# Mutating a minibinder against a STAS domain-containing protein

The target is a STAS domain-containing protein from Pseudomonadota.

Target sequence: MNDLGDRIEVAGAMTLAAAKALLAEGKTFLARADAVFDLAGVTDVDSSGLAVVFGWQREAKRLGKNIRIANPPHNLRSLADVYGVSELLPF

Starting binder sequence: DLLEELLKGLSKEQKKYVEKELEEFFDEIYETAKKKGKELNDDDFEFVLLAGEGYAFHLIEIAKGGSSKKARKVPENFKAKAFFYLFNN

The two are predicted to dock like this:
């Protein structure tokens, strides 16, 4: 993940294989500041990718930080709709 | 909190199925860690929670009508991946 100052660039897969690292990295950014996670470069999403977004949101709430998701991939939005949790996400 | 929200839309039977499968999932992880002598650190516990949430998403799909042989393979494959990443990484 890359800190671009006004947003944090996320690229590649948001899947179970990457989930632990994505969660940990996102938490380090949230520890320092409010965060906008830019998902424009995300190429693959599974159910654990959605759980990562909720994990970042839980950490932001714990720290009193603001979180936003920019450019959520269509398949991430589709998963959220299928599971009925779109209203809970920081899109 | 997320699991509570996911379960709100389920019938009593659907909820029982998801909760039973989640309980078994977590029990199997902890028993496997014990058998292998693996000490789970804080990052491991966080992964277990995240994997459990991902598994629950799939279990809800099964509970709502994904009873086909192919549909049941999705949560089984997800569980296998979770075990692999926890115990072989």
């Amino acid at each position: 993940m890359n800190d671009l100052g006004d947003r944090i660039e996320v690229a590649g897969a948001m899947t179970l294989a990457a989930a632990k690292a994505l969660l940990a990295e996102g938490k380090t950014f949230l520890a320092r500041a409010d965060a906008v996670f830019d998902l424009a470069g995300v190429t693959d999403v599974d159910s654990s990718g959605l759980a990562v977004v909720f994990g970042w949101q839980r950490e932001a709430k714990r720290l009193g930080k603001n979180i936003r998701i920019a450019n959520p991939p269509h398949n991430l939005r589709s998963l959220a709709d299928v599971y009925g949790v779109s209203e809970l996400l920081p899109f | 909190d997320l699991l509570e929200e996911l379960l709100k839309g389920l019938s009593k039977e659907q909820k029982k199925y998801v909760e039973k499968e989640l309980e078994e999932f977590f029990d199997e992880i902890y028993e496997t860690a014990k058998k292998k002598g693996k000490e789970l650190n804080d990052d491991d516990f966080e992964f277990v929670l995240l994997a459990g949430e991902g598994y629950a998403f799939h279990l809800i799909e099964i509970a709502k009508g994904g009873s086909s042989k192919k549909a049941r393979k999705v949560p089984e494959n997800f569980k296998a991946k979770a075990f692999f990443y926890l115990f072989n990484n």

All structures and effects on binding described here are computed predictions, not laboratory measurements.

1. Mutating binder tyrosine 85 to glutamate leaves predicted affinity essentially unchanged. In helix 4, the tyrosine rests against the target's Leu16 and Ala17, whereas glutamate touches only Ala17. The ring's contact with Leu16 therefore seems dispensable. The starting design remains the parent sequence, the best so far and the basis for the next variant.

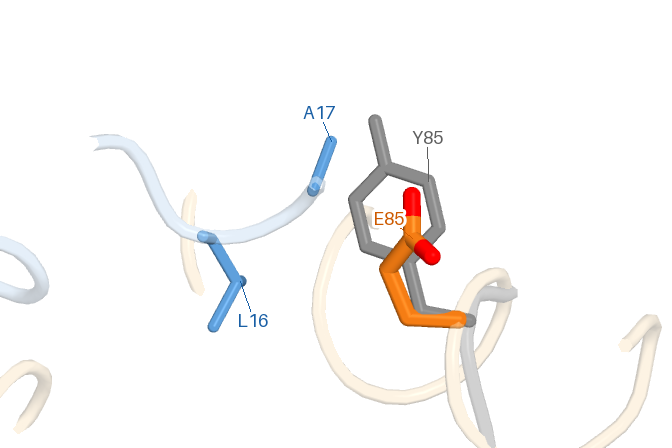
Tyrosine 85 to glutamate beside target Leu16 and Ala17, with the old side chain in gray, the new one in orange and the target's residues in blue. Here and below, any dashes link polar atoms that lie close in one sampled model; the text goes by what most predictions agree on, which may be fewer bonds.

2. With binder leucine 2 changed to lysine, the variant is far inferior by the score. This helix 1 leucine lies against the target's Phe54, and with lysine the complex can no longer be modelled reliably. A charged group is probably a poor substitute for a hydrocarbon next to an aromatic ring.

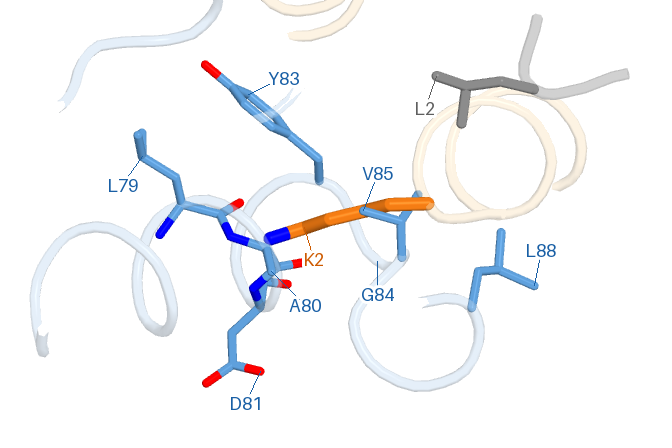
Leucine 2 to lysine, laid onto the parent's pose, near target Tyr83, Val85 and Leu88.

3. Changing binder phenylalanine 47 to lysine has a large negative predicted effect. From helix 3, the ring covers the target's Leu16 and Lys20, while the variant has no dependable docking position. Lysine likely gives up nonpolar packing and also brings a positive charge close to that of the target's Lys20.

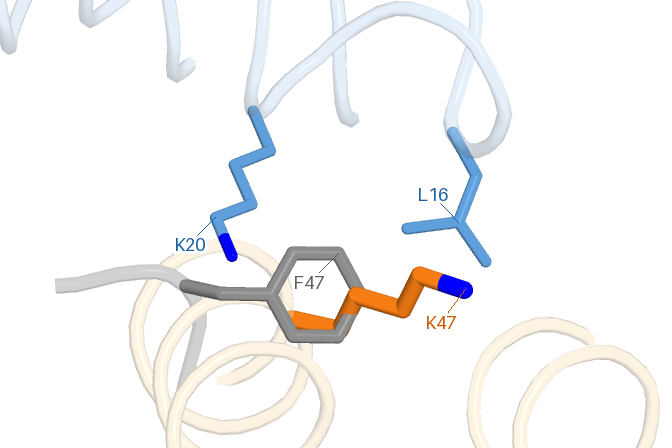
Phenylalanine 47 to lysine, with target Leu16 and Lys20.

4. The mutation of binder aspartate 43 to glutamate is neutral in silico. Aspartate, in helix 3, only grazes the target's Lys20, and the longer glutamate settles against it. The closer contact brings no evident benefit, so the parent sequence keeps aspartate.

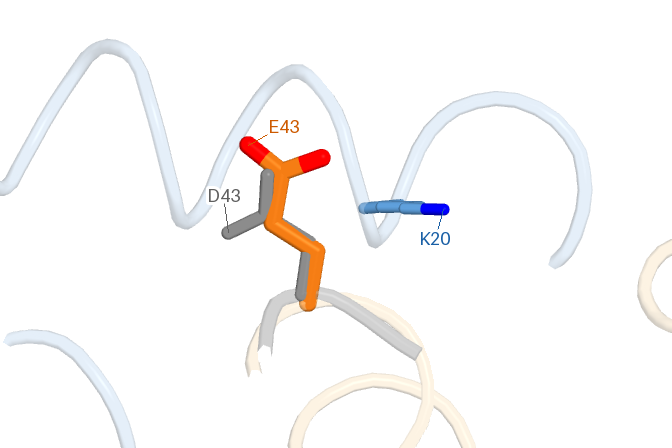
Aspartate 43 to glutamate, with target Lys20.

5. Binder phenylalanine 57 to aspartate is expected to hurt binding severely. This helix 3 ring sits among the target's Ser47, Leu50, Ala51 and Tyr83, and no reliable complex emerges once it is replaced. Aspartate is probably too short to fill the site, and its charge would be costly to bury among largely nonpolar neighbours.

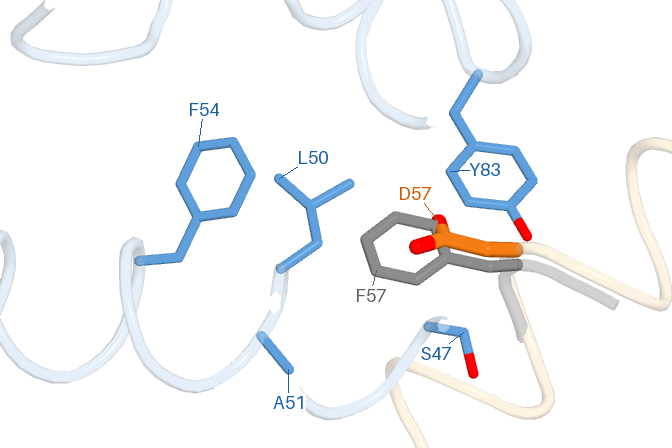
Phenylalanine 57 to aspartate, laid onto the parent's pose, among target Ser47, Leu50, Ala51, Phe54 and Tyr83.

6. A variant changing binder tyrosine 85 to phenylalanine is about level with the parent sequence by the score. Removing the hydroxyl preserves the packing against the target's Leu16 and Ala17. Together with the glutamate variant, this suggests that neither hydroxyl nor ring matters much in this parent, and the mutation is not kept.

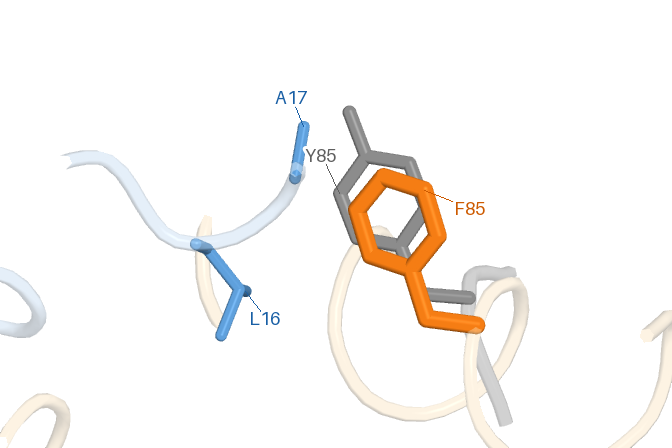
Tyrosine 85 to phenylalanine, with target Leu16 and Ala17.

7. When binder phenylalanine 57 is mutated to tryptophan, the design underperforms by a wide margin in silico. The arrangement in which phenylalanine meets the target's Ser47, Leu50, Ala51 and Tyr83 gives way to an uncertain one. Hydrophobicity alone is apparently insufficient, and the larger, rigid double ring may not fit.

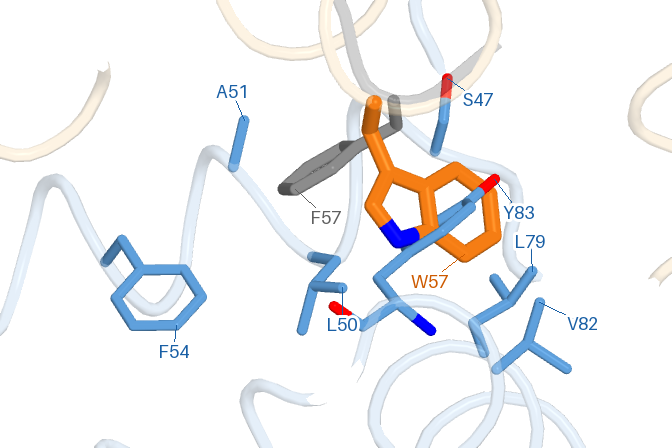
Phenylalanine 57 to tryptophan, laid onto the parent's pose, among target Ser47, Leu50, Phe54, Val82 and Tyr83.

8. Mutating binder aspartate 43 to methionine makes no appreciable difference to predicted affinity. Where aspartate just brushes the target's Lys20, methionine lies along Lys20, Leu23 and Ala24. As with glutamate, added contact earns nothing, which suggests a tolerant position at the edge of the interface. Aspartate stays.

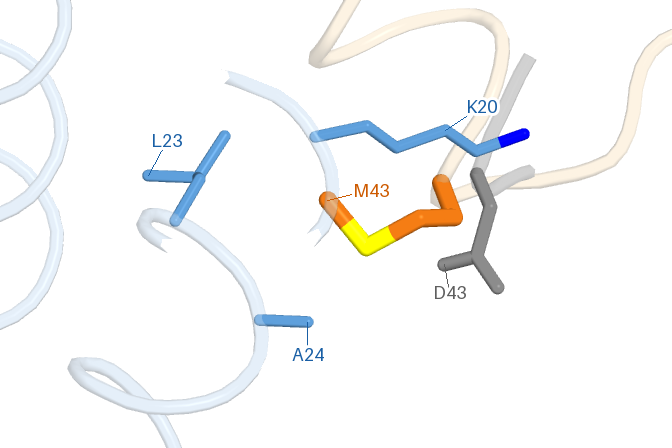
Aspartate 43 to methionine, with target Lys20, Leu23 and Ala24.

9. For binder glutamate 53 to arginine, the predicted effect is strongly negative. This helix 3 glutamate forms a salt bridge with the target's Arg58, and the variant cannot be placed on the target with any certainty. Reversing the charge presumably turns an attraction into a repulsion.

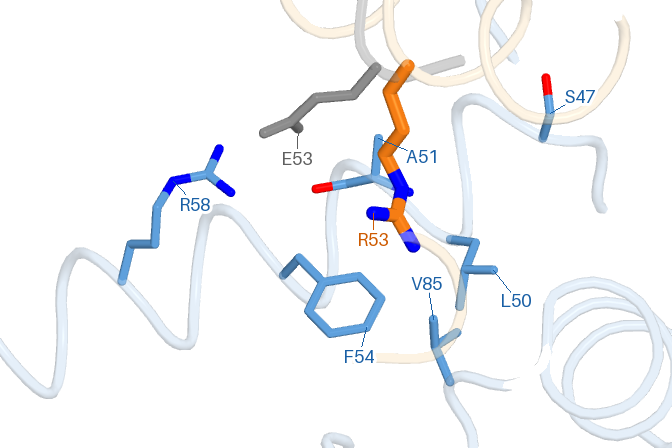
Glutamate 53 to arginine, laid onto the parent's pose, near target Ala51, Phe54 and Arg58.

10. The variant changing binder phenylalanine 57 to methionine outperforms the parent sequence in silico. Methionine keeps the packing on the target's Ser47, Leu50 and Tyr83, gives up Ala51, and adds a backbone hydrogen bond to Tyr83. A slender, flexible, nonpolar chain may suit this site in a way that charged aspartate and bulky tryptophan cannot.

Other contacts shift too, so the gain may not be purely local. Binder Leu2 picks up target Val85, binder Leu6 moves from target Val85 to Tyr83, and binder Leu50 leaves target Leu23. Binder Glu46 also approaches the like-charged target Glu59. This variant becomes the parent sequence.

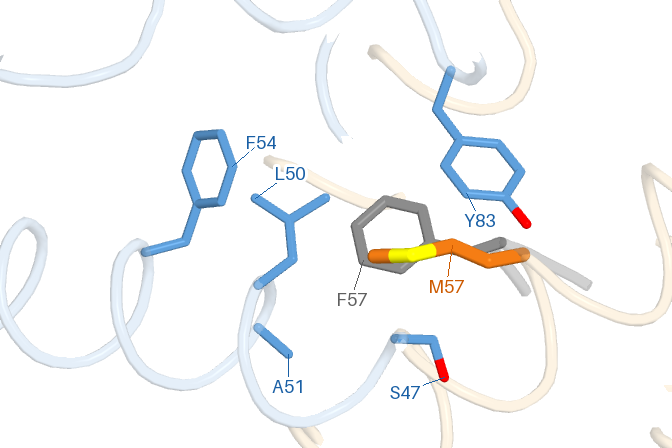
Phenylalanine 57 to methionine, with target Ser47, Leu50, Ala51, Phe54 and Tyr83.

11. Predicted affinity is lower when binder glutamate 53 is changed to asparagine. The salt bridge to the target's Arg58 disappears, and asparagine makes only glancing contact with the target's Ala51. Binder Leu2 also loses target Val85. The penalty is milder than arginine's was in the earlier parent, as might be expected from removing a charge instead of reversing it.

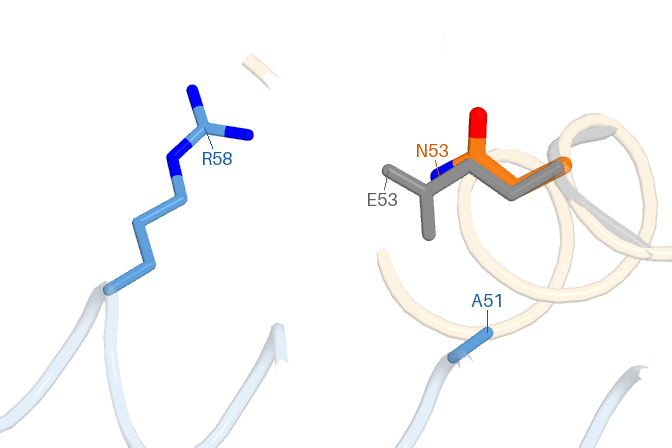
Glutamate 53 to asparagine, with target Ala51 and Arg58.

12. Binder glutamate 53 to aspartate gives a variant that is inferior by the score. The salt bridge with the target's Arg58 survives, and binder Leu50 regains target Leu23, so the contacts do not explain the decline. Glutamate's extra reach may allow better geometry, and aspartate is generally less favorable in a helix. Glutamate is retained.

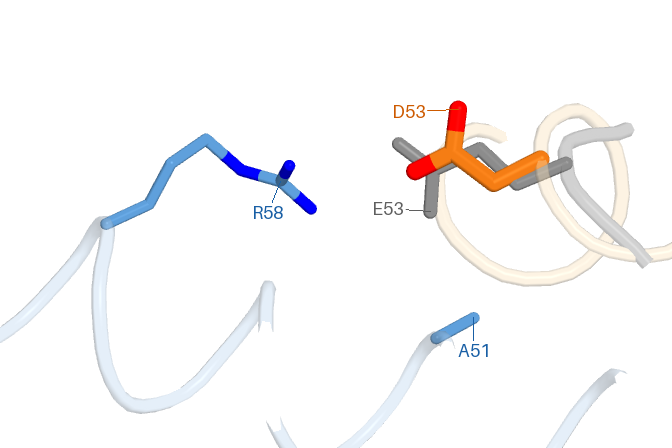
Glutamate 53 to aspartate, with target Ala51 and Arg58.

13. Binder tyrosine 85 to glutamate, now made in the parent sequence carrying Met57, is expected to help binding. As in the first variant, the side chain lets go of the target's Leu16 and stays against Ala17. These contacts do not reveal why a formerly neutral mutation is now favorable, but its value appears to depend on the rest of the binder. Glu85 joins Met57 in the parent sequence.

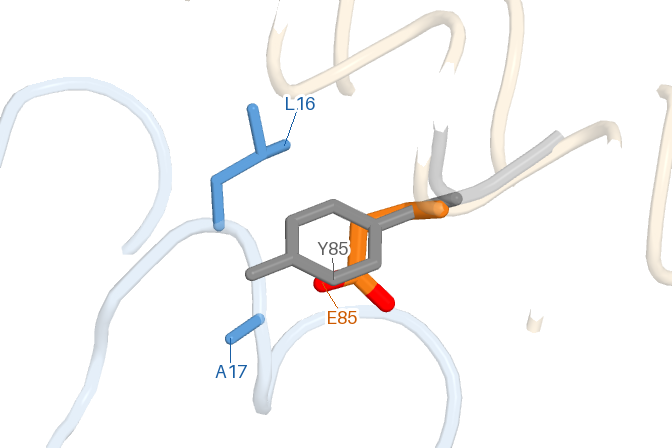
Tyrosine 85 to glutamate in the Met57 binder, with target Leu16 and Ala17.

14. Mutating binder leucine 50 to alanine has a positive predicted effect. In helix 3, leucine presses against the target's Ala19, Ser48, Ala51 and Val52, while alanine only skims Leu23 and Ala51. Binder Phe47 gains contact with target Ala19, and binder Glu46 stops packing against target Lys27. The smaller side chain may let the helix settle more comfortably, although the lost contacts alone would not suggest a gain. Ala50 is carried forward with Met57 and Glu85.

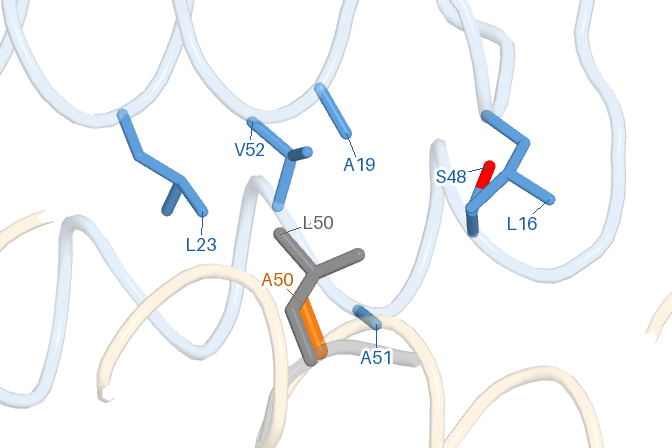
Leucine 50 to alanine, with target Ala19, Leu23, Ser48, Ala51 and Val52.

15. With binder histidine 58 changed to lysine, predicted affinity is much lower. The histidine, in helix 3, hydrogen-bonds to the target's Ser47, and the lysine variant yields no trustworthy binding geometry. A long, flexible, positively charged chain probably cannot reproduce the compact ring's interaction with the serine.

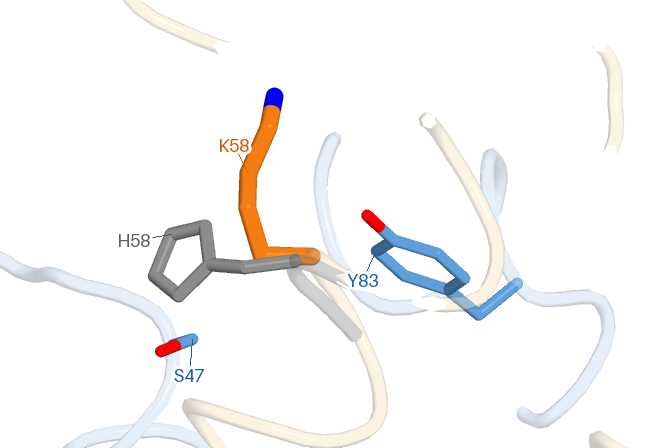
Histidine 58 to lysine, laid onto the parent's pose, near target Ser47 and Tyr83.

16. Binder leucine 49 to glutamine performs about as well as the parent sequence in silico. The helix 3 leucine leans on the target's Arg58, which glutamine hardly reaches. This packing seems to contribute little, and the parent sequence is left as it is.

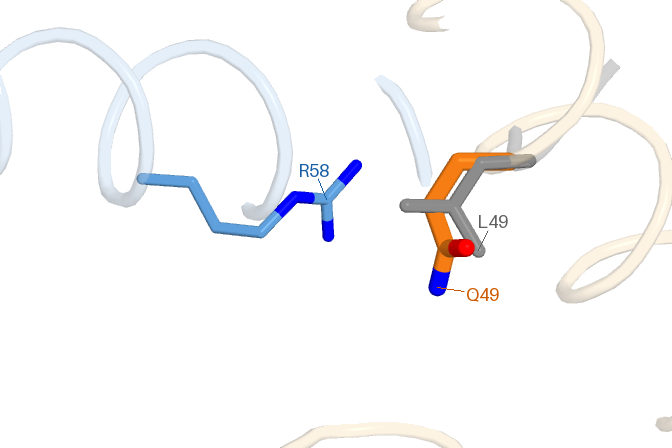
Leucine 49 to glutamine, with target Arg58.

The best design is variant 14, which combines leucine 50 to alanine, phenylalanine 57 to methionine and tyrosine 85 to glutamate. It is far superior to the starting design by the score, and its interface is predicted with confidence.

Final binder sequence: DLLEELLKGLSKEQKKYVEKELEEFFDEIYETAKKKGKELNDDDFEFVLAAGEGYAMHLIEIAKGGSSKKARKVPENFKAKAFFELFNN

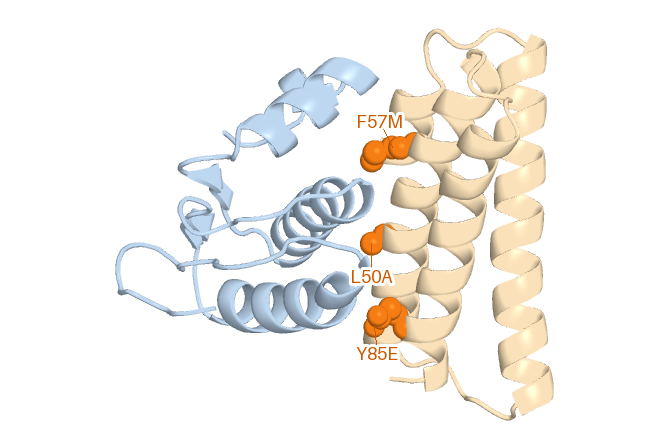
The whole final complex, with the target in pale blue, the binder in pale orange and the side chains that differ from the start as orange spheres.

Against this target, the predictions favor a binder whose helix 3 carries most of the interface, supported by helices 1 and 4. Nonpolar anchors matter: binder Leu2 meets target Phe54 and Val85, and binder Phe47 meets target Leu16, Ala19 and Lys20. Size matters as well. The predictions prefer flexible methionine at binder position 57, against target Ser47, Leu50 and Tyr83, and small alanine over leucine at binder position 50.

Among polar contacts, they favor binder Glu53 opposite target Arg58, where even aspartate underperforms, and binder His58 hydrogen-bonded to target Ser47. Binder Asp43 and Glu46 also form modelled salt bridges with target Lys27, as does binder Asp44 with target Lys20, though positions 44 and 46 are untested. Binder positions 43 and 49 tolerate the substitutions tried, and glutamate at 85 is favored once Met57 is present.

The changes the predictions most disfavor in the binder are lysine at positions 2, 47 or 58, arginine at 53, and either aspartate or tryptophan at 57.